The target is the phage tail assembly chaperone from Oxalobacter aliiformigenes.

Target sequence: MGVTLLGKEAILGAKDAHQEIVHVEEWGGSVCIRAMSGAERDDFRAAIEGTDTSLVGKFEAPLLALTLVDETGKRLFTIDDVEALRAKSARVLDRLTRIALRVNGMSDEAQEEATKN

Starting minibinder sequence: SSEIVRMYIRELEEEAERFADRGPSRRVEELLRKAPEELRKAYRNGANEEELRRVYRKVKRFLIILFFFFRRERR

In silico complex, binder last:
């Protein structure tokens, strides 16, 4: 039997986003962090390019707004919520950001592998 | 602790220069070169070791983001 190719509906209906459930003791529960869709990556890129000079300390909240989802995979936050997220514990934001980057394939290991080629 | 900060800054600047050589846009090149200065700024403002380590991680992660979003097409 040869290989069978996916059709349009099968491709669009497939759940292909990696996600991870993370317990956040400081918040009293768990959150789900999901890899960004292509559209969400475009939004994040635009946010980076549209920001003036001091993005280094400010990328975490936008990233989390684009990756935190509920049990159905629907986003919990929008860009309008970024400042509220930025007001949360820096230690928690740092921990969640590390996970969000890993889920999206942007870890130290992923960068190292990409530069070898 | 001053030695550790110099080491962190050297690592970040070398990484940023390697990315800049791989051909991002002028705007992204500016972001790459500016990002390590956040660690120098924190040090000048009296950040303790724990705070400096946090800033190092933030800068490193930001450089990784720039690498994945804005690297030029490979040759």
């Amino acid at each position: 039997m040869g290989v069978t190719l996916l059709g349009k509906e099968a491709i669009l209906g497939a759940k292909d986003a990696h996600q991870e459930i993370v317990h956040v003791e400081e918040w009293g529960g768990s959150v789900c962090i999901r890899a960004m869709s292509g559209a969400e990556r475009d939004d994040f890129r635009a946010a980076i390019e549209g920001t003036d000079t001091s993005l280094v300390g400010k990328f975490e909240a936008p990233l989390l707004a684009l990756t935190l989802v509920d049990e159905t995979g629907k986003r919990l936050f929008t860009i309008d919520d970024v400042e509220a997220l930025r007001a949360k514990s820096a230690r928690v934001l740092d921990r969640l950001t590390r996970i969000a980057l890993r889920v999206n394939g942007m870890s130290d290991e992923a960068q190292e592998e990409a530069t070898k080629n | 602790s001053s030695e550790i900060v110099r080491m962190y800054i050297r690592e970040l600047e070398e990484e940023a220069e390697r990315f800049a050589d791989r051909g991002p846009s002028r705007r992204v090149e500016e972001l790459l070169r500016k990002a390590p200065e956040e660690l120098r700024k924190a040090y000048r403002n009296g950040a303790n070791e724990e705070e400096l380590r946090r800033v190092y991680r933030k800068v490193k992660r930001f450089l990784i983001i720039l690498f994945f979003f804005f690297r030029r097409e490979r040759r």

All structures and binding outcomes described here are predicted by a model, not measured.

Round 1 changes the binder from F to Y at position 19 and from K to Q at position 58, and computed binding goes up sharply. On helix 1, F19 only grazes target Q111, whereas Y19, with its added hydroxyl, hydrogen bonds to it, and binder E15 loses its own bond there. On helix 3, Q58 replaces a salt bridge to target E60 with a hydrogen bond and lies against target G57. Either substitution could account for the gain, and both are carried forward.

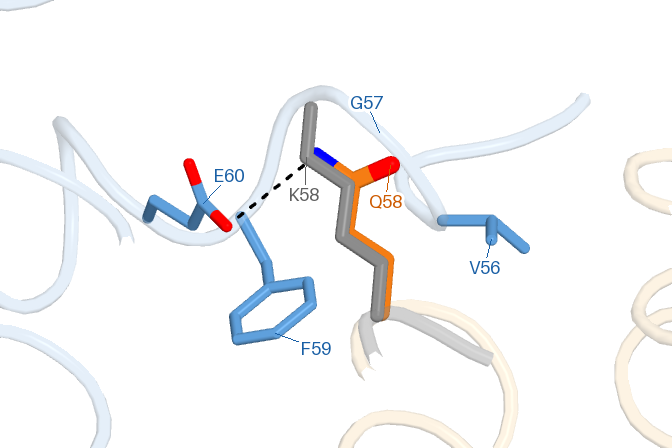
K to Q at position 58, with the old side chain in gray, the new one in orange and target V56, G57, F59 and E60 in blue. Each close-up shows one of several predicted models, with close polar atoms joined by dashes; the text goes by what most predictions agree on, which may be fewer bonds.

Round 2 tries F to G at position 68 and R to P at position 74. The design ranks far lower than the best design so far. The F68 ring on helix 3 covers target M106, A110, Q111 and A114, while glycine offers only a backbone hydrogen bond to target R41. Loop position 74 has no lasting contact either way, so the missing ring is the likelier cause.

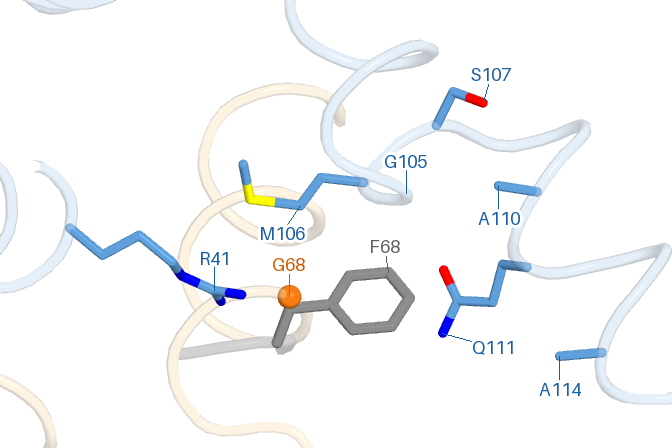
F to G at position 68, near target R41, M106, A110, Q111 and A114.

In round 3, R to E at position 61 and F to S at position 68 make the design less likely to bind, by the model. On helix 3, R61 forms a salt bridge with target D94 but sits close to the like charge of target R98. E61 pairs with R98 instead, while the small S68 reaches only target M106. Any benefit from the new pairing seems outweighed by the contacts given up.

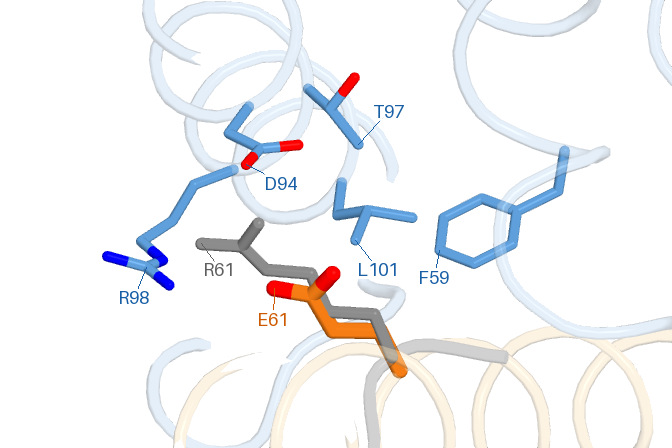
R to E at position 61, beside target F59, D94, R98 and L101.

Round 4 combines A to P at position 35 with R to Q at position 61 and ranks far worse. Q61 rests against target F59 and L101 but has no charge to pair with D94. P35 gains contact with target V56, yet proline lacks a backbone amide hydrogen and may distort helix 2.

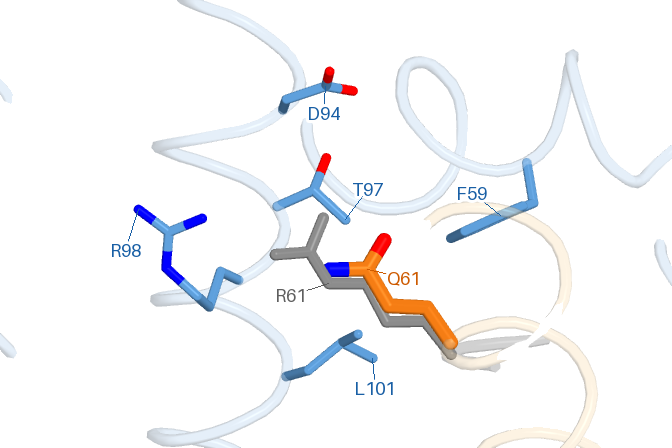
R to Q at position 61, with target F59, D94, R98 and L101.

With Q to I at position 58 and F to H at position 68, round 5 underperforms in silico. I58 touches target V56 but cannot hydrogen bond to E60. H68 keeps target M106 and hydrogen bonds to Q111 while losing A110 and A114, suggesting that a smaller, polar ring suits this patch less well.

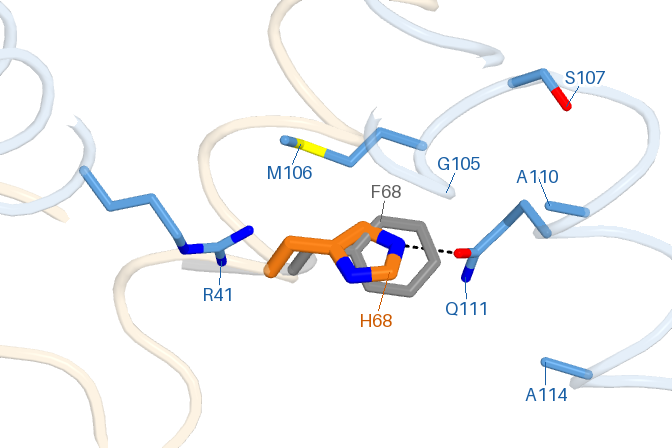
F to H at position 68, facing target M106, A110, Q111 and A114.

Round 6 introduces E to R at position 38 and R to Q at position 57. Computed binding goes down steeply. Position 38, on helix 2, leans on target V56 with either side chain. On helix 3, Q57 loses the salt bridge to target D94, and binder R61 loses its own too, which plausibly unfastens this part of the interface.

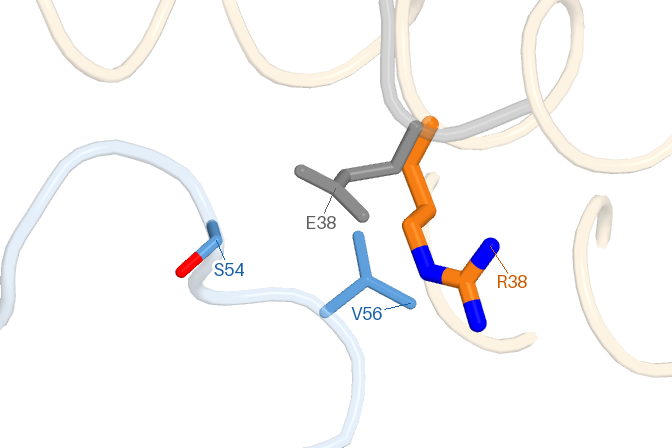
E to R at position 38, next to target S54 and V56.

The substitutions in round 7 are L to V at position 66 and F to G at position 68, and the result ranks far lower. V66 loses a faint contact with target I48, and G68 merely brushes target M106. The binder shifts on the target, and its R57 parts from target D94. Both new residues favor helices less, which may compound the loss of the ring.

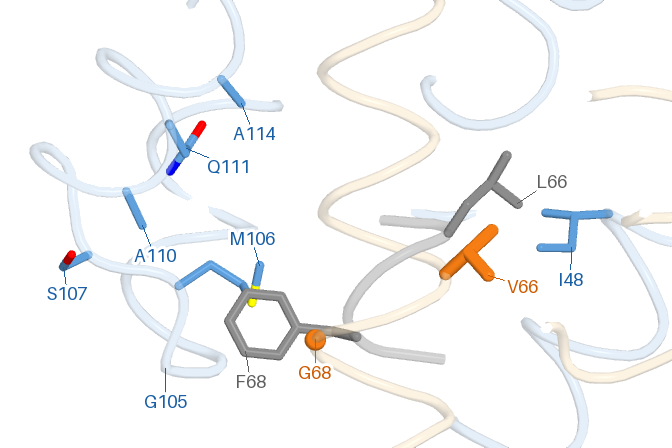
F to G at position 68 and L to V at position 66, with target I48, M106, A110, Q111 and A114.

Round 8 pairs V to Q at position 59 with F to E at position 69, both on helix 3. By the model, this design is much less likely to bind. Position 59 remains marginal to the interface. E69 gains a salt bridge with target R41 but loses the ring's contacts with F44 and I48, so a charge pair appears to be poor compensation for nonpolar packing here.

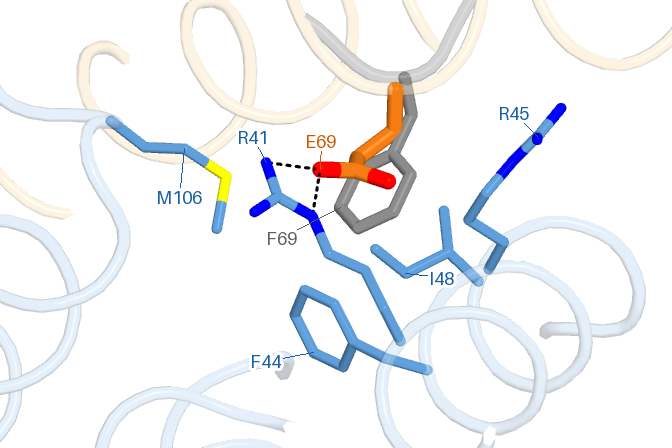
F to E at position 69, among target R41, F44, R45, I48 and M106.

Round 9 makes the substitutions E to Q at position 38 and I to E at position 65, and it ranks far worse. Beforehand, E38 touches target V56, and I65 on helix 3 nestles among target F44, F59 and L101. The model cannot place the new binder reliably, so its contacts are unknown. The cost of burying a charge in that hydrophobic cluster is a likely explanation.

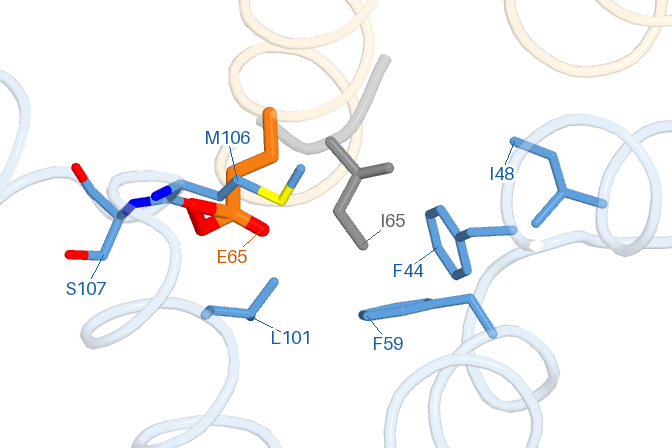
I to E at position 65, with target F44, F59, L101 and M106.

In round 10, E to L at position 38 and R to W at position 54 send computed binding down. L38 keeps target V56 and adds T53. On helix 3, R54 lies against target A90, whereas the bulky W54 only skims G57 and D94. With binder R61 also gaining a salt bridge to target E60, the contacts do not clearly explain the decline.

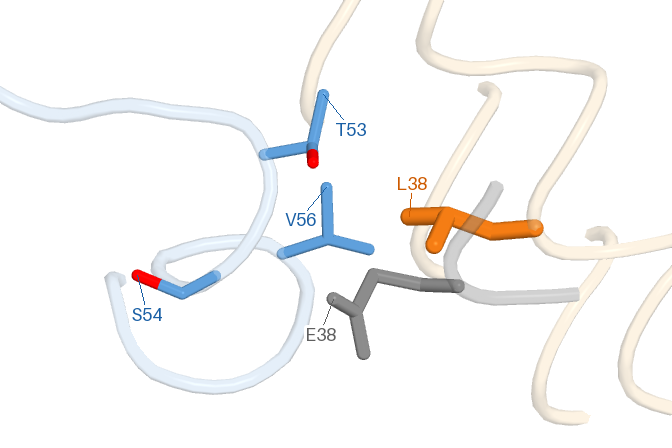
E to L at position 38, alongside target T53, S54 and V56.

Round 11 tests R to G at position 54 and F to Y at position 68, and it underperforms in silico by a wide margin. G54 loses target A90 and may loosen helix 3. Y68 keeps target M106 but loses A110, Q111 and A114, perhaps because its hydroxyl prevents the ring from settling as phenylalanine does.

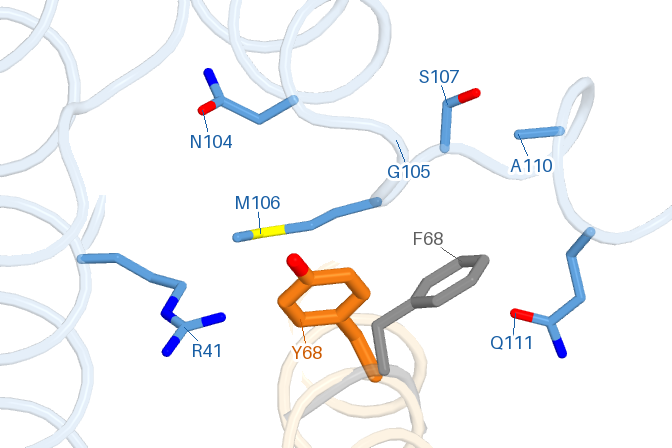
F to Y at position 68, near target R41, M106, A110 and Q111.

Round 12 brings R to K at position 61 and R to Y at position 75. The design ranks lower. K61 preserves the salt bridge with target D94 and adds contacts with F59 and T97, while terminal position 75 has no stable contact before or after. Binder I64 slips off target Q111, but the contacts give no clear reason for the drop.

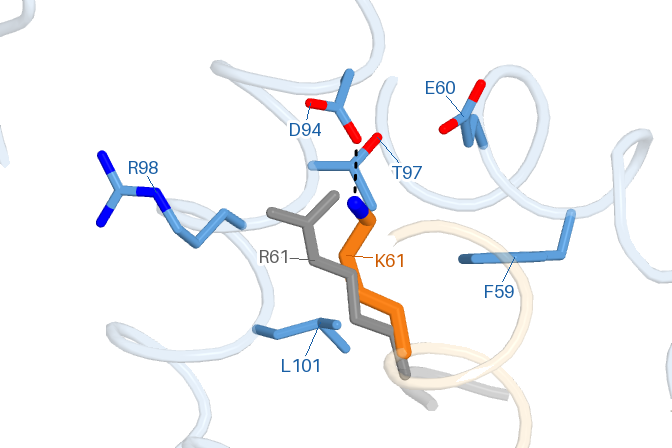
R to K at position 61, surrounded by target F59, D94, T97, R98 and L101.

Round 13 changes I to N at position 64 and F to L at position 69, and it outperforms the best design so far in silico. Where I64 on helix 3 simply rests against target M106, D108 and Q111, the N64 amide hydrogen bonds to the M106 backbone and to D108, apparently a better match for these polar groups. L69 gives up target I48 but, unlike E69, stays on F44. Binder K60 also reaches target D108, while Q58 loses its bond to target E60. Neither substitution is tested alone, and both are carried forward.

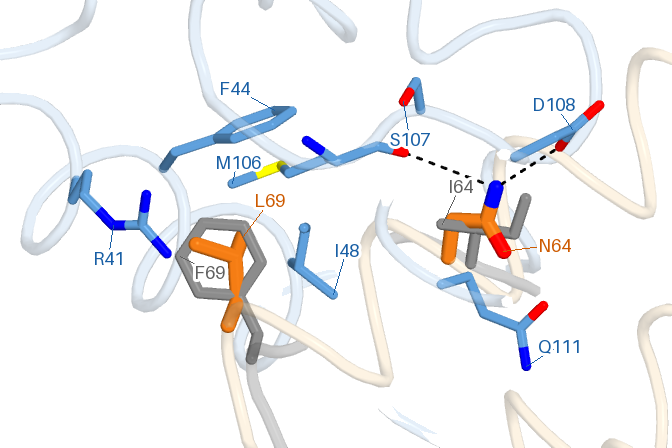
F to L at position 69 and I to N at position 64, with target R41, F44, M106, D108 and Q111.

After R to H at position 54 and F to A at position 62 in round 14, computed binding is about level with the best design so far. R54 by now has no lasting contact, whereas H54 touches target D94. On helix 3, A62 keeps target L55 and F59 but loses V56. The ring may be dispensable, or new contacts, including a salt bridge from binder R27 to target E49, may offset its loss. Neither substitution is kept.

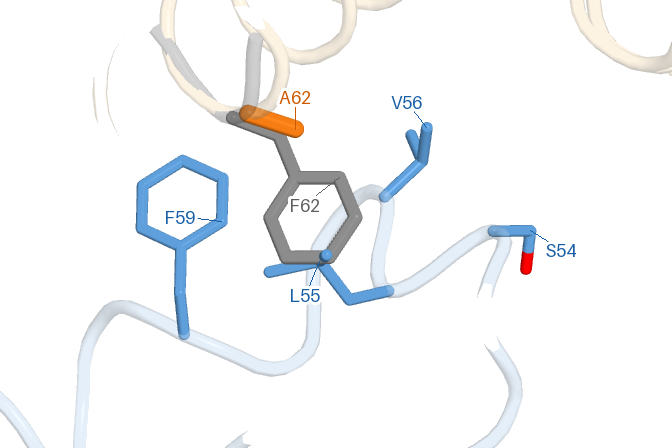
F to A at position 62, opposite target L55, V56 and F59.

Round 15, with E to T at position 15 and S to A at position 25, ranks worse. On helix 1, T15 loses only a glancing contact with target Q111. In the loop, A25 lacks the hydroxyl that lets serine hydrogen bond to target E49. Binder N64 also loses its bond to the target M106 backbone, so the cost may be partly indirect.

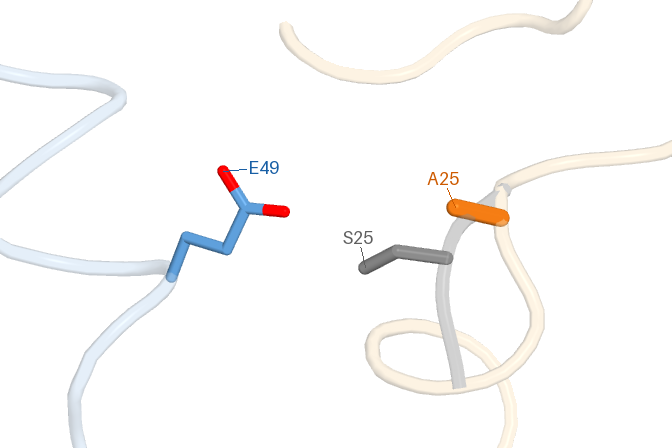
S to A at position 25, beside target E49.

Round 16 joins R to H at position 54 with R to N at position 61, and the model finds the design less likely to bind. H54 gains a hydrogen bond to target D94, and N61 keeps target F59 and L101, but the D94 salt bridges from positions 57 and 61 disappear. Since H54 is tolerated in round 14, losing R61 is the more probable cause.

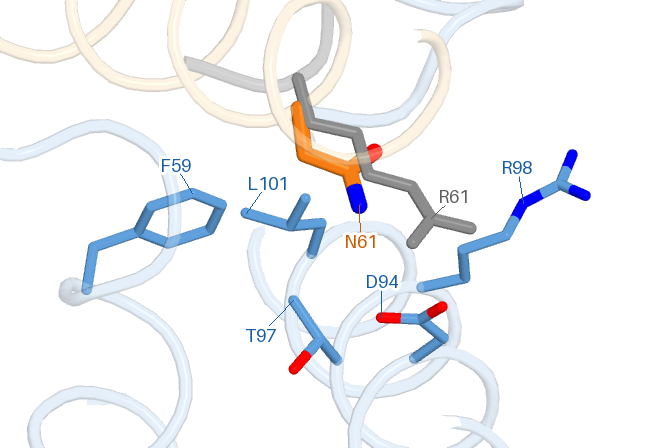
R to N at position 61, near target F59, D94, R98 and L101.

The best design overall comes from round 13. It carries Y19, Q58, N64 and L69, ranks far higher than the start and has a confidently predicted interface.

Final sequence: SSEIVRMYIRELEEEAERYADRGPSRRVEELLRKAPEELRKAYRNGANEEELRRVYRQVKRFLNILFFLFRRERR

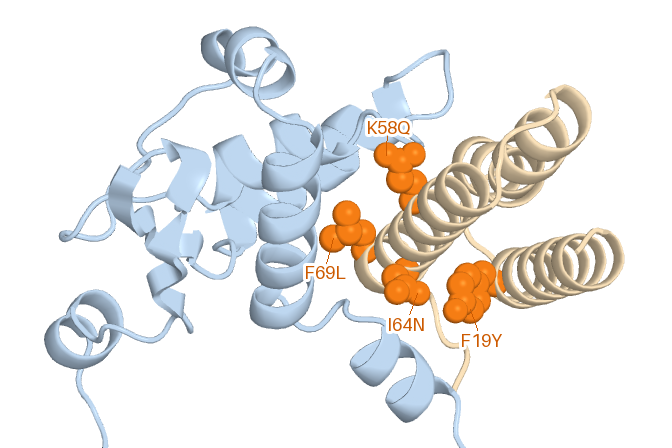
The final complex, with the target in pale blue, the binder in pale orange and the side chains that differ from the start as orange spheres.

Because the substitutions come in pairs, lessons about single positions are inferences. The predictions favor a binder whose third helix presents a hydrophobic face: I65 against target F44, F59 and L101, a nonpolar residue such as leucine at position 69 against target F44 and M106, and F68 across target M106, A110, Q111 and A114. Binder F62, F67 and F70 extend that face, though position 62 may accept a smaller residue.

Around this core, the predictions favor matched polar groups: arginines at positions 57 and 61 for target D94, asparagine at 64 for target D108 and the M106 backbone, tyrosine at 19 for target Q111, and serine at 25 for target E49. They disfavor negative charge at positions 65 and 69, smaller or more polar replacements for F68, glycine or proline within the helices, and substitutions that give up the salt bridges to target D94.